Mutating a nanobody against a nuclear transport factor 2 family protein

The target is a nuclear transport factor 2 family protein from Congregibacter sp.

Target sequence: MSNADSHLEVAKRFLNALNNNDGDEVRAVYHPDATIWHSFHPGGYQSIDDNVKTLNWMHRKLPKLSYNIVRLESLADGYLQQHVLRGEMEDGTAVELYACAICTVKDGRIHKLEEYLDPSQVAALQN

Starting nanobody, numbered sequentially along the chain: QVQLQESGGGLVQAGGSLRLSCAASGNTDDIVDNGWYRQAPGKEREFVAAIILGGIPNYADSVKGRFTISRDNAKNTVYLQMNSLKPEDTAVYYCASDLREYWGQGTQVTVSS

The two are predicted to dock like this:
């Protein structure tokens, strides 16, 4: 298996775990030393536990939540993923969050996740 | 089930400050968001401020620069610091969580001129 193939397999494993709300699998895909960063988190890192907690929350509050790949590319030390997170609020309001994530892979697991999205898309969920 | 308890409301002169608190109890394991809303007499409830765990706070335009939302994760409590208060800020202020599924009873804020 090429290095590029192994990076993309990690990306697909992670995507499947996210779409299935499989918190145990999400934890398994993360390296124990992983750092998780989002552009809507000013100056801080998210713990793996909080990442799983947030995923559980998103699936519960946004029925039909799904991560939809726009582009997936291998990089020298990981991968780049562009996706649209689609879901529906309880009142039927459609949600679409466009994001770009850059991930570093180490020992077949995600060692660094850096996600960029417009914070105003997240703010809209709250009103 | 989740219970939200607001506190810190009261009567204050225009230009003054108040700090509201909202303590959450019960099963909060998968709840990552908190918001403040207000309702003036004869008006509909309106958004004031909100925060998602570790995220950038969001504010209504009418309160930007005057109000600050913050969260103490260890105490499971969210705060609303209200500065430069105006008579038009007079309302019952409600804490909400889980995208407005749970609500507190409200706390009255009255700003006198």
């Amino acid at each position: 298996m090429s290095n590029a193939d192994s990076h993309l397999e990690v990306a697909k494993r992670f995507l499947n775990a996210l779409n299935n709300n499989d918190g145990d699998e999400v934890r398994a895909v993360y390296h124990p030393d992983a750092t998780i960063w989002h552009s809507f988190h000013p100056g801080g890192y998210q713990s793996i536990d909080d990442n799983v907690k947030t995923l559980n929350w998103m699936h519960r509050k946004l029925p039909k939540l799904s991560y939809n790949i726009v582009r997936l590319e291998s990089l020298a030390d990981g991968y780049l993923q562009q996706h649209v997170l689609r879901g529906e609020m309880e009142d039927g309001t459609a949600v679409e969050l466009y994001a770009c994530a850059i991930c570093t892979v180490k020992d077949g697991r995600i060692h660094k996740l850096e996600e960029y999205l417009d914070p105003s898309q997240v703010a809209a969920l709250q009103n | 089930q989740v219970q939200l308890q607001e506190s810190g409301g009261g009567l204050v002169q225009a230009g003054g400050s108040l700090r509201l608190s909202c303590a959450a109890s019960g099963n909060t394991d998968d709840i990552v968001d908190n918001g403040w809303y207000r309702q003036a007499p004869g008006k509909e409830r309106e958004f004031v401020a909100a925060i998602i765990l570790g995220g950038i706070p969001n504010y209504a335009d009418s309160v930007k620069g005057r109000f600050t939302i913050s969260r103490d994760n260890a105490k499971n409590t969210v705060y609303l610091q209200m500065n430069s208060l105006k008579p038009e800020d007079t309302a019952v202020y409600y804490c909400a969580s889980d995208l407005r599924e749970y609500w507190g009873q409200g706390t009255q804020v009255t700003v006198s001129s």

All structures and binding outcomes here are computed predictions, not laboratory measurements.

Trial 1. In the starting binder, our first parent sequence, T28 grazes target K53, D30 meets target N56 and R60, L53 meets target H41 and D50, and L99 nestles among target W57, K61, L125 and Q126. Is T28P+D30N+L53P+L99N a stronger binder?

Result: No, it is predicted to be far weaker. The binder shifts, P53 meets target T54, and N30 and N99 make no lasting contact. Polar asparagine probably replaces leucine's packing poorly.

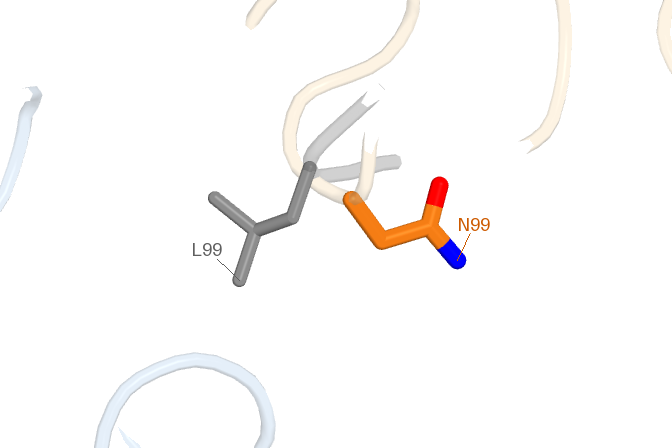
L99N, with the old binder overlaid on the new pose; close-ups show old side chains gray, new ones orange and any target residues blue. Here and below, any dashes link polar atoms that lie close in one sampled model; the description keeps to bonds found in a majority of the models.

Trial 2. Binder I31 and G55 skim the target, D98 forms salt bridges with target R60 and K61, and R100 hydrogen-bonds to the target backbone at L125 and Q126. Does I31F+G55R+D98S+R100W weaken or strengthen binding?

Result: It greatly weakens predicted binding, leaving no reliable pose. Losing two charged CDR3 anchors may be responsible.

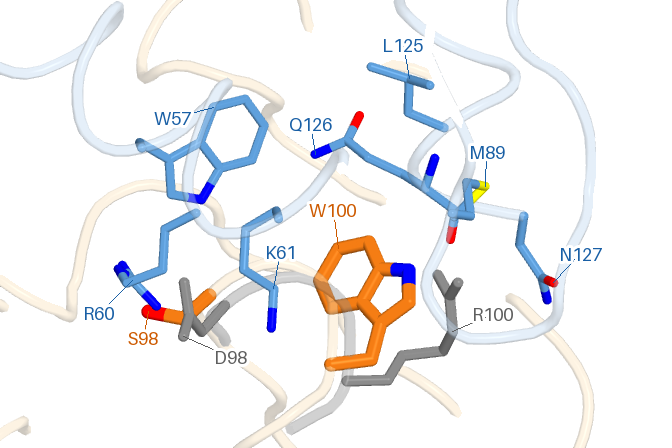
R100W and D98S overlaid on the parent pose, near target R60, K61, L125 and Q126.

Trial 3. Binder D29 lacks steady contacts, D30 meets target N56 and R60, L53 rests on target D50, and G54 brushes target F40. Does D29E+D30N+L53Y+G54I make a better binder?

Result: No, a much worse one is predicted. Y53 reaches target Q46 and I54 presses on target F40, but binder I56 and L99 lose some packing. The added bulk may crowd CDR2.

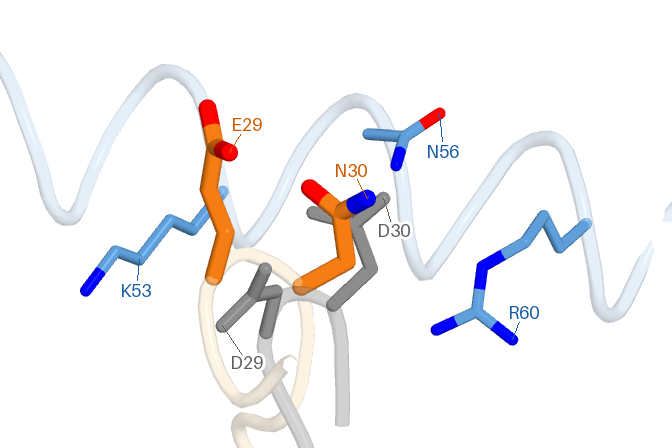
D30N and D29E beside target K53, N56 and R60.

Trial 4. Binder D33 hydrogen-bonds to target W57, while I31, N34 and G55 make only glancing contact. Consider I31W+D33Y+N34S+G55R. Does it raise, lower or preserve binding?

Result: It sharply lowers predicted binding. Y33 engages target W57 and Q126, and R55 engages target F40 and H41. However, the binder moves and its A50 and L53 lose their packing, which may outweigh those gains.

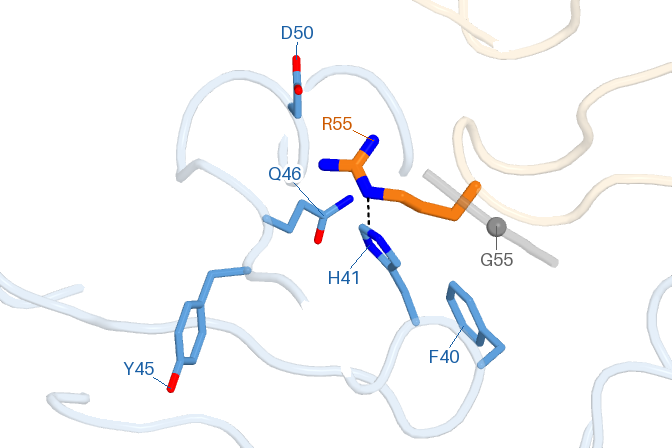
G55R near target F40, H41 and Y45.

Trial 5. Binder T28 grazes target K53, and the backbone of I51 hydrogen-bonds to target Q126. Would you expect T28D+I51N to destabilise the complex?

Result: Yes, severe destabilisation is predicted, with no dependable pose. Position 51 usually faces a nanobody's core, so a polar residue might unsettle CDR2.

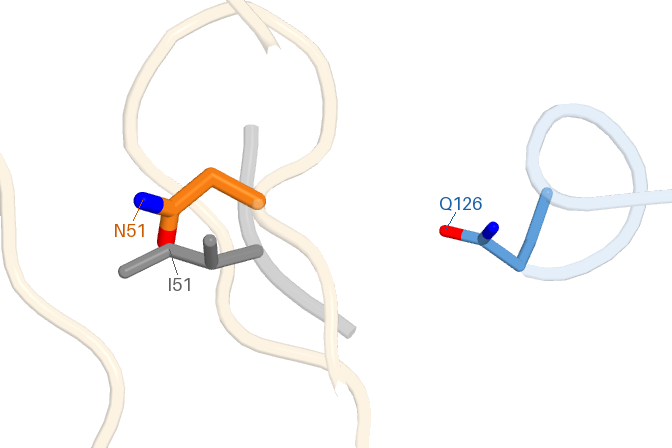
I51N beside target Q126.

Trial 6. Binder I51 and L53 make backbone hydrogen bonds to target Q126 and H41 respectively, and L53 also leans on target D50. Is I51V+L53E a stronger binder than the parent sequence?

Result: No, it is modelled as far weaker. V51 only brushes target Q126, E53 disengages, and binder I56 loses its backbone bond to target F40. Glutamate is plausibly repelled by target D50.

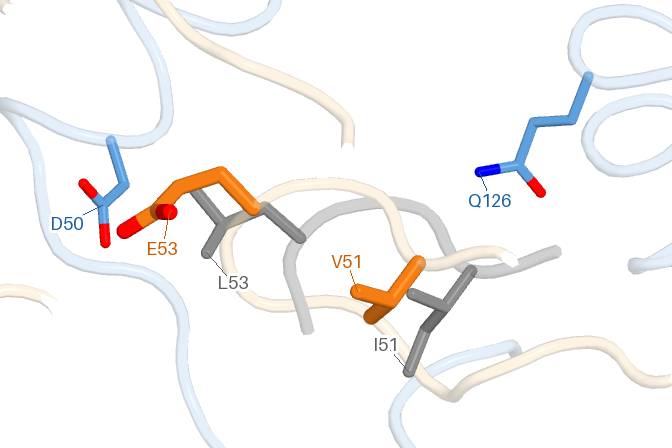
L53E and I51V with target D50 and Q126.

Trial 7. Binder I52 and L99 both lie against target W57 and Q126, with L99 also touching target K61 and L125. Does I52V+L99K weaken or strengthen binding?

Result: It greatly weakens computed binding, and the pose is uncertain. Lysine probably suits neither this hydrophobic patch nor the positive charge of target K61.

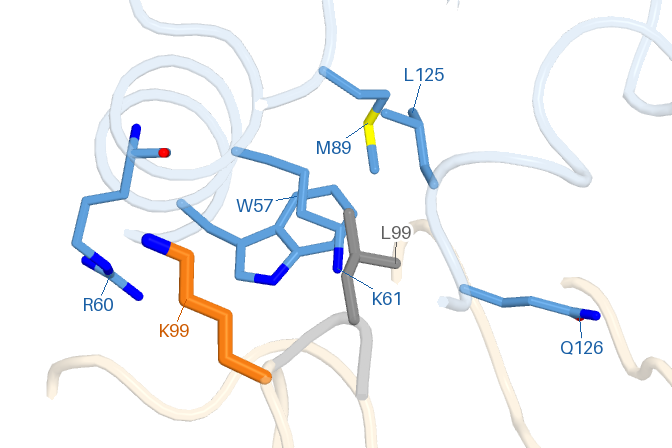
L99K among target W57, K61, L125 and Q126.

Trial 8. Binder T28 lightly touches target K53, while L99 sits against target W57 and L125. Does T28S+L99Y make a better binder?

Result: No, the prediction is much worse, with no trustworthy placement. Tyrosine may be too large for leucine's space, though T28S could contribute.

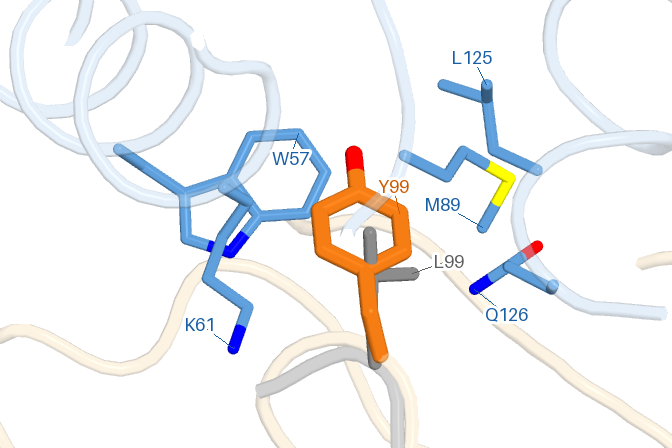
L99Y overlaid on the parent pose, near target W57, K61 and L125.

Trial 9. Binder D30 contacts target N56, I52 contacts target W57 and Q126, L53 contacts target D50, and G55 skims the target's F40 loop. Consider D30G+I52Y+L53F+G55N. Does it raise, lower or preserve binding?

Result: It steeply lowers predicted binding, and no clear pose emerges. Two aromatic rings may overfill the space beside CDR2.

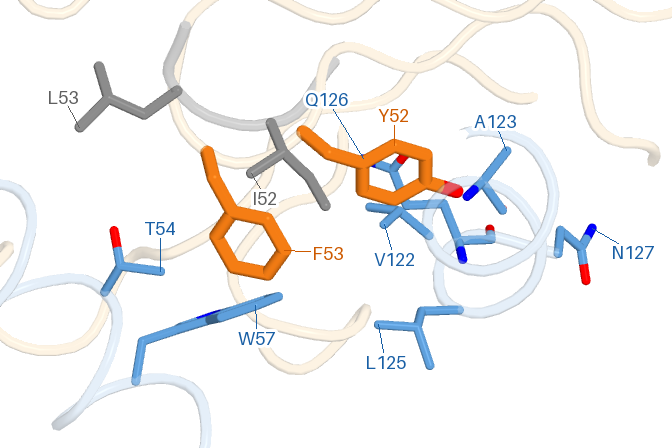
L53F and I52Y overlaid on the parent pose, near target T54, W57 and Q126.

Trial 10. Binder D30 meets target N56 and R60, and R100 holds the backbone of target L125 and Q126. Would you expect D30W+R100G to destabilise the complex?

Result: Yes, it is predicted to be far less stable, without a reliable pose. Glycine cannot supply arginine's side-chain hydrogen bonds, which may explain part of the loss.

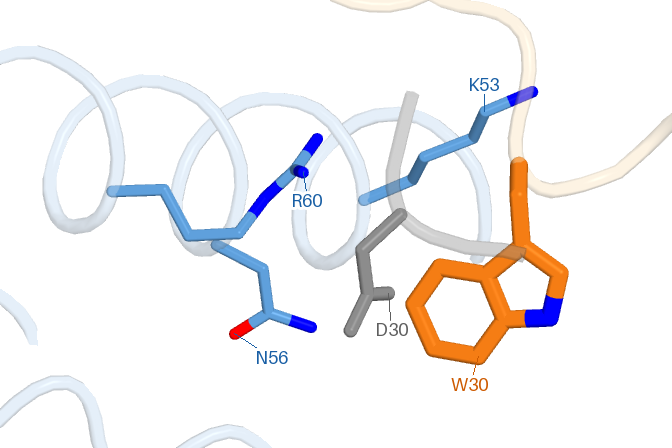
D30W beside target K53, N56 and R60.

Trial 11. Binder D30 meets target N56 and R60, I31 grazes the same helix, I51 bonds to target Q126, and I56 covers target F40, P42 and P119. Is D30R+I31V+I51V+I56L a stronger binder than the still unchanged parent sequence?

Result: Yes, it is predicted to be stronger and becomes the parent sequence. R30 lies against target R60 despite their like charges, V51 and L56 keep their backbone bonds, and binder D29 gains a salt bridge to target K53. The conservative swaps probably preserve CDR2's shape, but no single mutation can be credited.

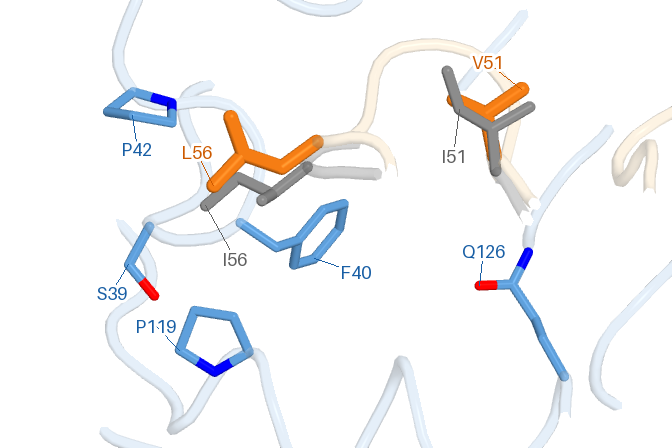
I56L and I51V with target F40, P42, P119 and Q126.

Trial 12. Binder L53 rests on target D50, and R100 still bonds to target L125 and Q126. Does L53H+R100Q weaken or strengthen binding?

Result: It weakens modelled binding substantially, leaving the pose unresolved. Glutamine may be too short to reach the target backbone, and histidine may pack less well than leucine.

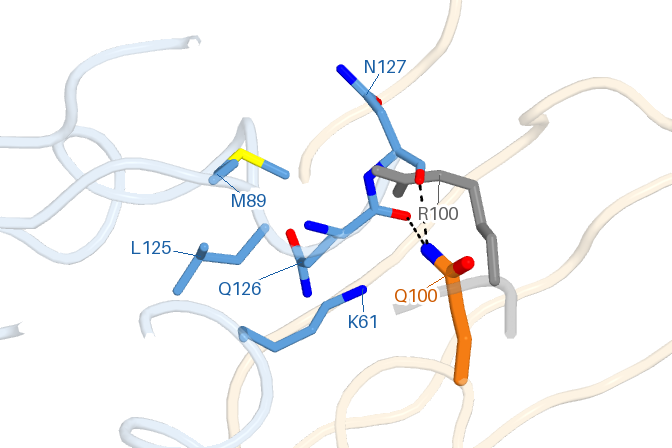
R100Q near target L125, Q126 and N127.

Trial 13. Binder D33 bonds to target W57, V51 bonds to target Q126, and G55 and L56 face the target's F40 loop. Does D33E+V51I+G55A+L56E make a better binder?

Result: No, a worse one is predicted. E33 moves its hydrogen bond to target Q126, and E56 packs against target H41 instead of F40. Binder I52 loses target W57 and binder D29 loses its salt bridge, losses that may outweigh the new contacts.

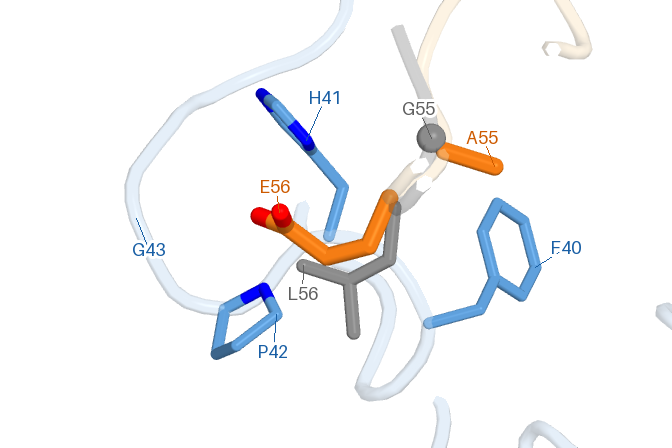
L56E and G55A beside target F40, H41 and P42.

Trial 14. Binder R30 touches target R60, N34 and V51 adjoin target Q126, and D98 pairs with target R60 and K61. Consider R30G+N34V+V51A+D98L. Does it raise, lower or preserve binding?

Result: It drastically lowers expected binding, with no credible pose. Leucine cannot form salt bridges, a likely cost beside this basic patch.

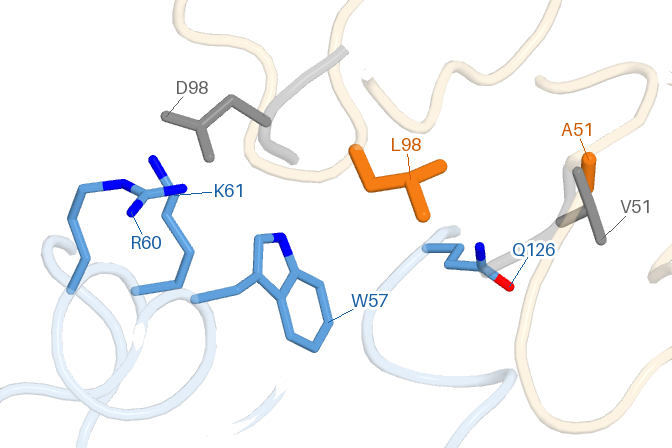
D98L and V51A overlaid on the parent pose, near target R60, K61 and Q126.

Trial 15. Binder L53 leans on target D50, and D98 offsets the charges of target R60 and K61. Would you expect L53V+D98S to destabilise the complex?

Result: Yes, a large loss of stability is predicted, and the binder cannot be placed reliably. Removing the charge at 98 is again a suspect, although shortening L53 may also matter.

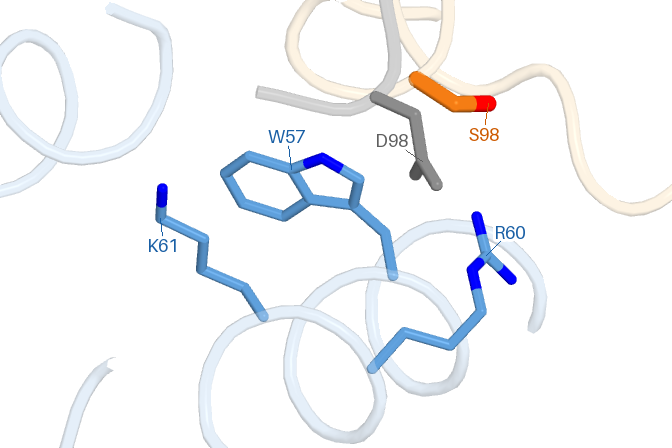
D98S beside target W57, R60 and K61.

Trial 16. Binder A50 sits against target Q126, while G55 only brushes target F40 and H41. Is A50G+G55R a stronger binder than the parent sequence?

Result: Yes, it is predicted to be stronger and becomes the parent sequence. R55 hydrogen-bonds to target H38 and H41 and lies along target F40, although binder L56 loses its backbone bond. Binder N34 and F47 now engage target Q126, perhaps because glycine makes room. G55R also appeared in two much poorer variants, so any benefit seems to depend on its companions.

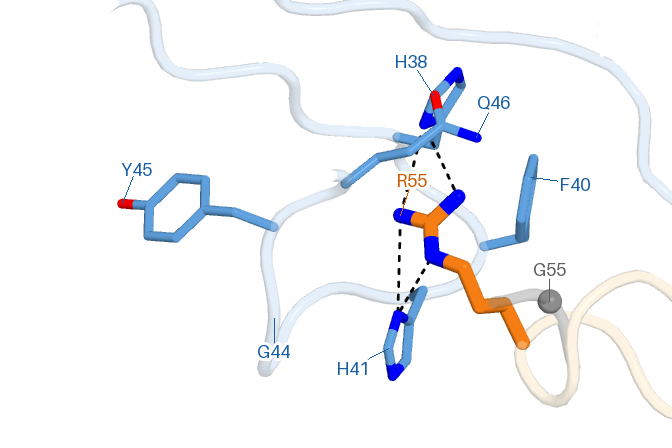
G55R among target H38, F40 and H41.

Trial 17. Binder R30 touches target R60, R55 bonds to target H38 and H41, L56 covers target F40, P119 and V122, and L99 meets target W57, K61, L125 and Q126. Does R30V+R55K+L56T+L99R weaken or strengthen binding?

Result: It greatly weakens predicted binding, and no convincing pose remains. Replacing two leucines with polar or charged residues probably spoils their hydrophobic packing.

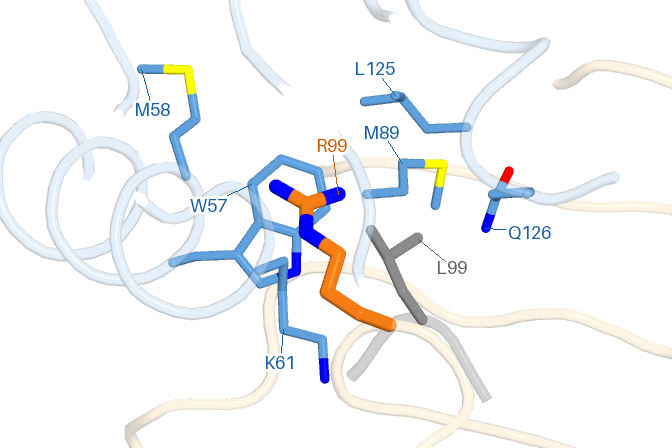
L99R overlaid on the parent pose, near target W57, K61 and L125.

The best design comes from trial 16 and carries D30R+I31V+A50G+I51V+G55R+I56L.

Final sequence: QVQLQESGGGLVQAGGSLRLSCAASGNTDRVVDNGWYRQAPGKEREFVAGVILGRLPNYADSVKGRFTISRDNAKNTVYLQMNSLKPEDTAVYYCASDLREYWGQGTQVTVSS

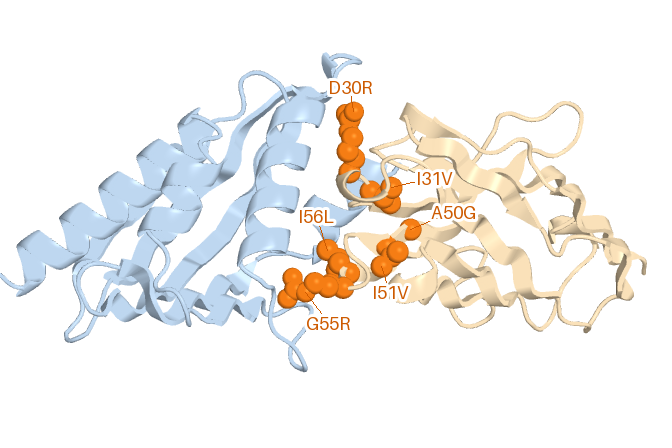
The final complex, with the target pale blue, the binder pale orange and mutated side chains as orange spheres.

What does this target want from a binder? Mutations always came in groups, so individual preferences are inferred. In CDR3, the predictions favor acidic D98 against target R60 and K61, leucine at 99 against target W57 and L125, and R100 donating hydrogen bonds to the target backbone.

In CDR2, they favor aliphatic residues at 51, 52, 53 and 56, and G50 together with an R55 that reaches target H38 and H41. In CDR1, the favored design pairs D29 with target K53 and D33 with target W57.

The predictions disfavor variants that neutralise binder position 98, put polar, charged or aromatic residues at 99, remove arginine from 100, or replace leucine at 53.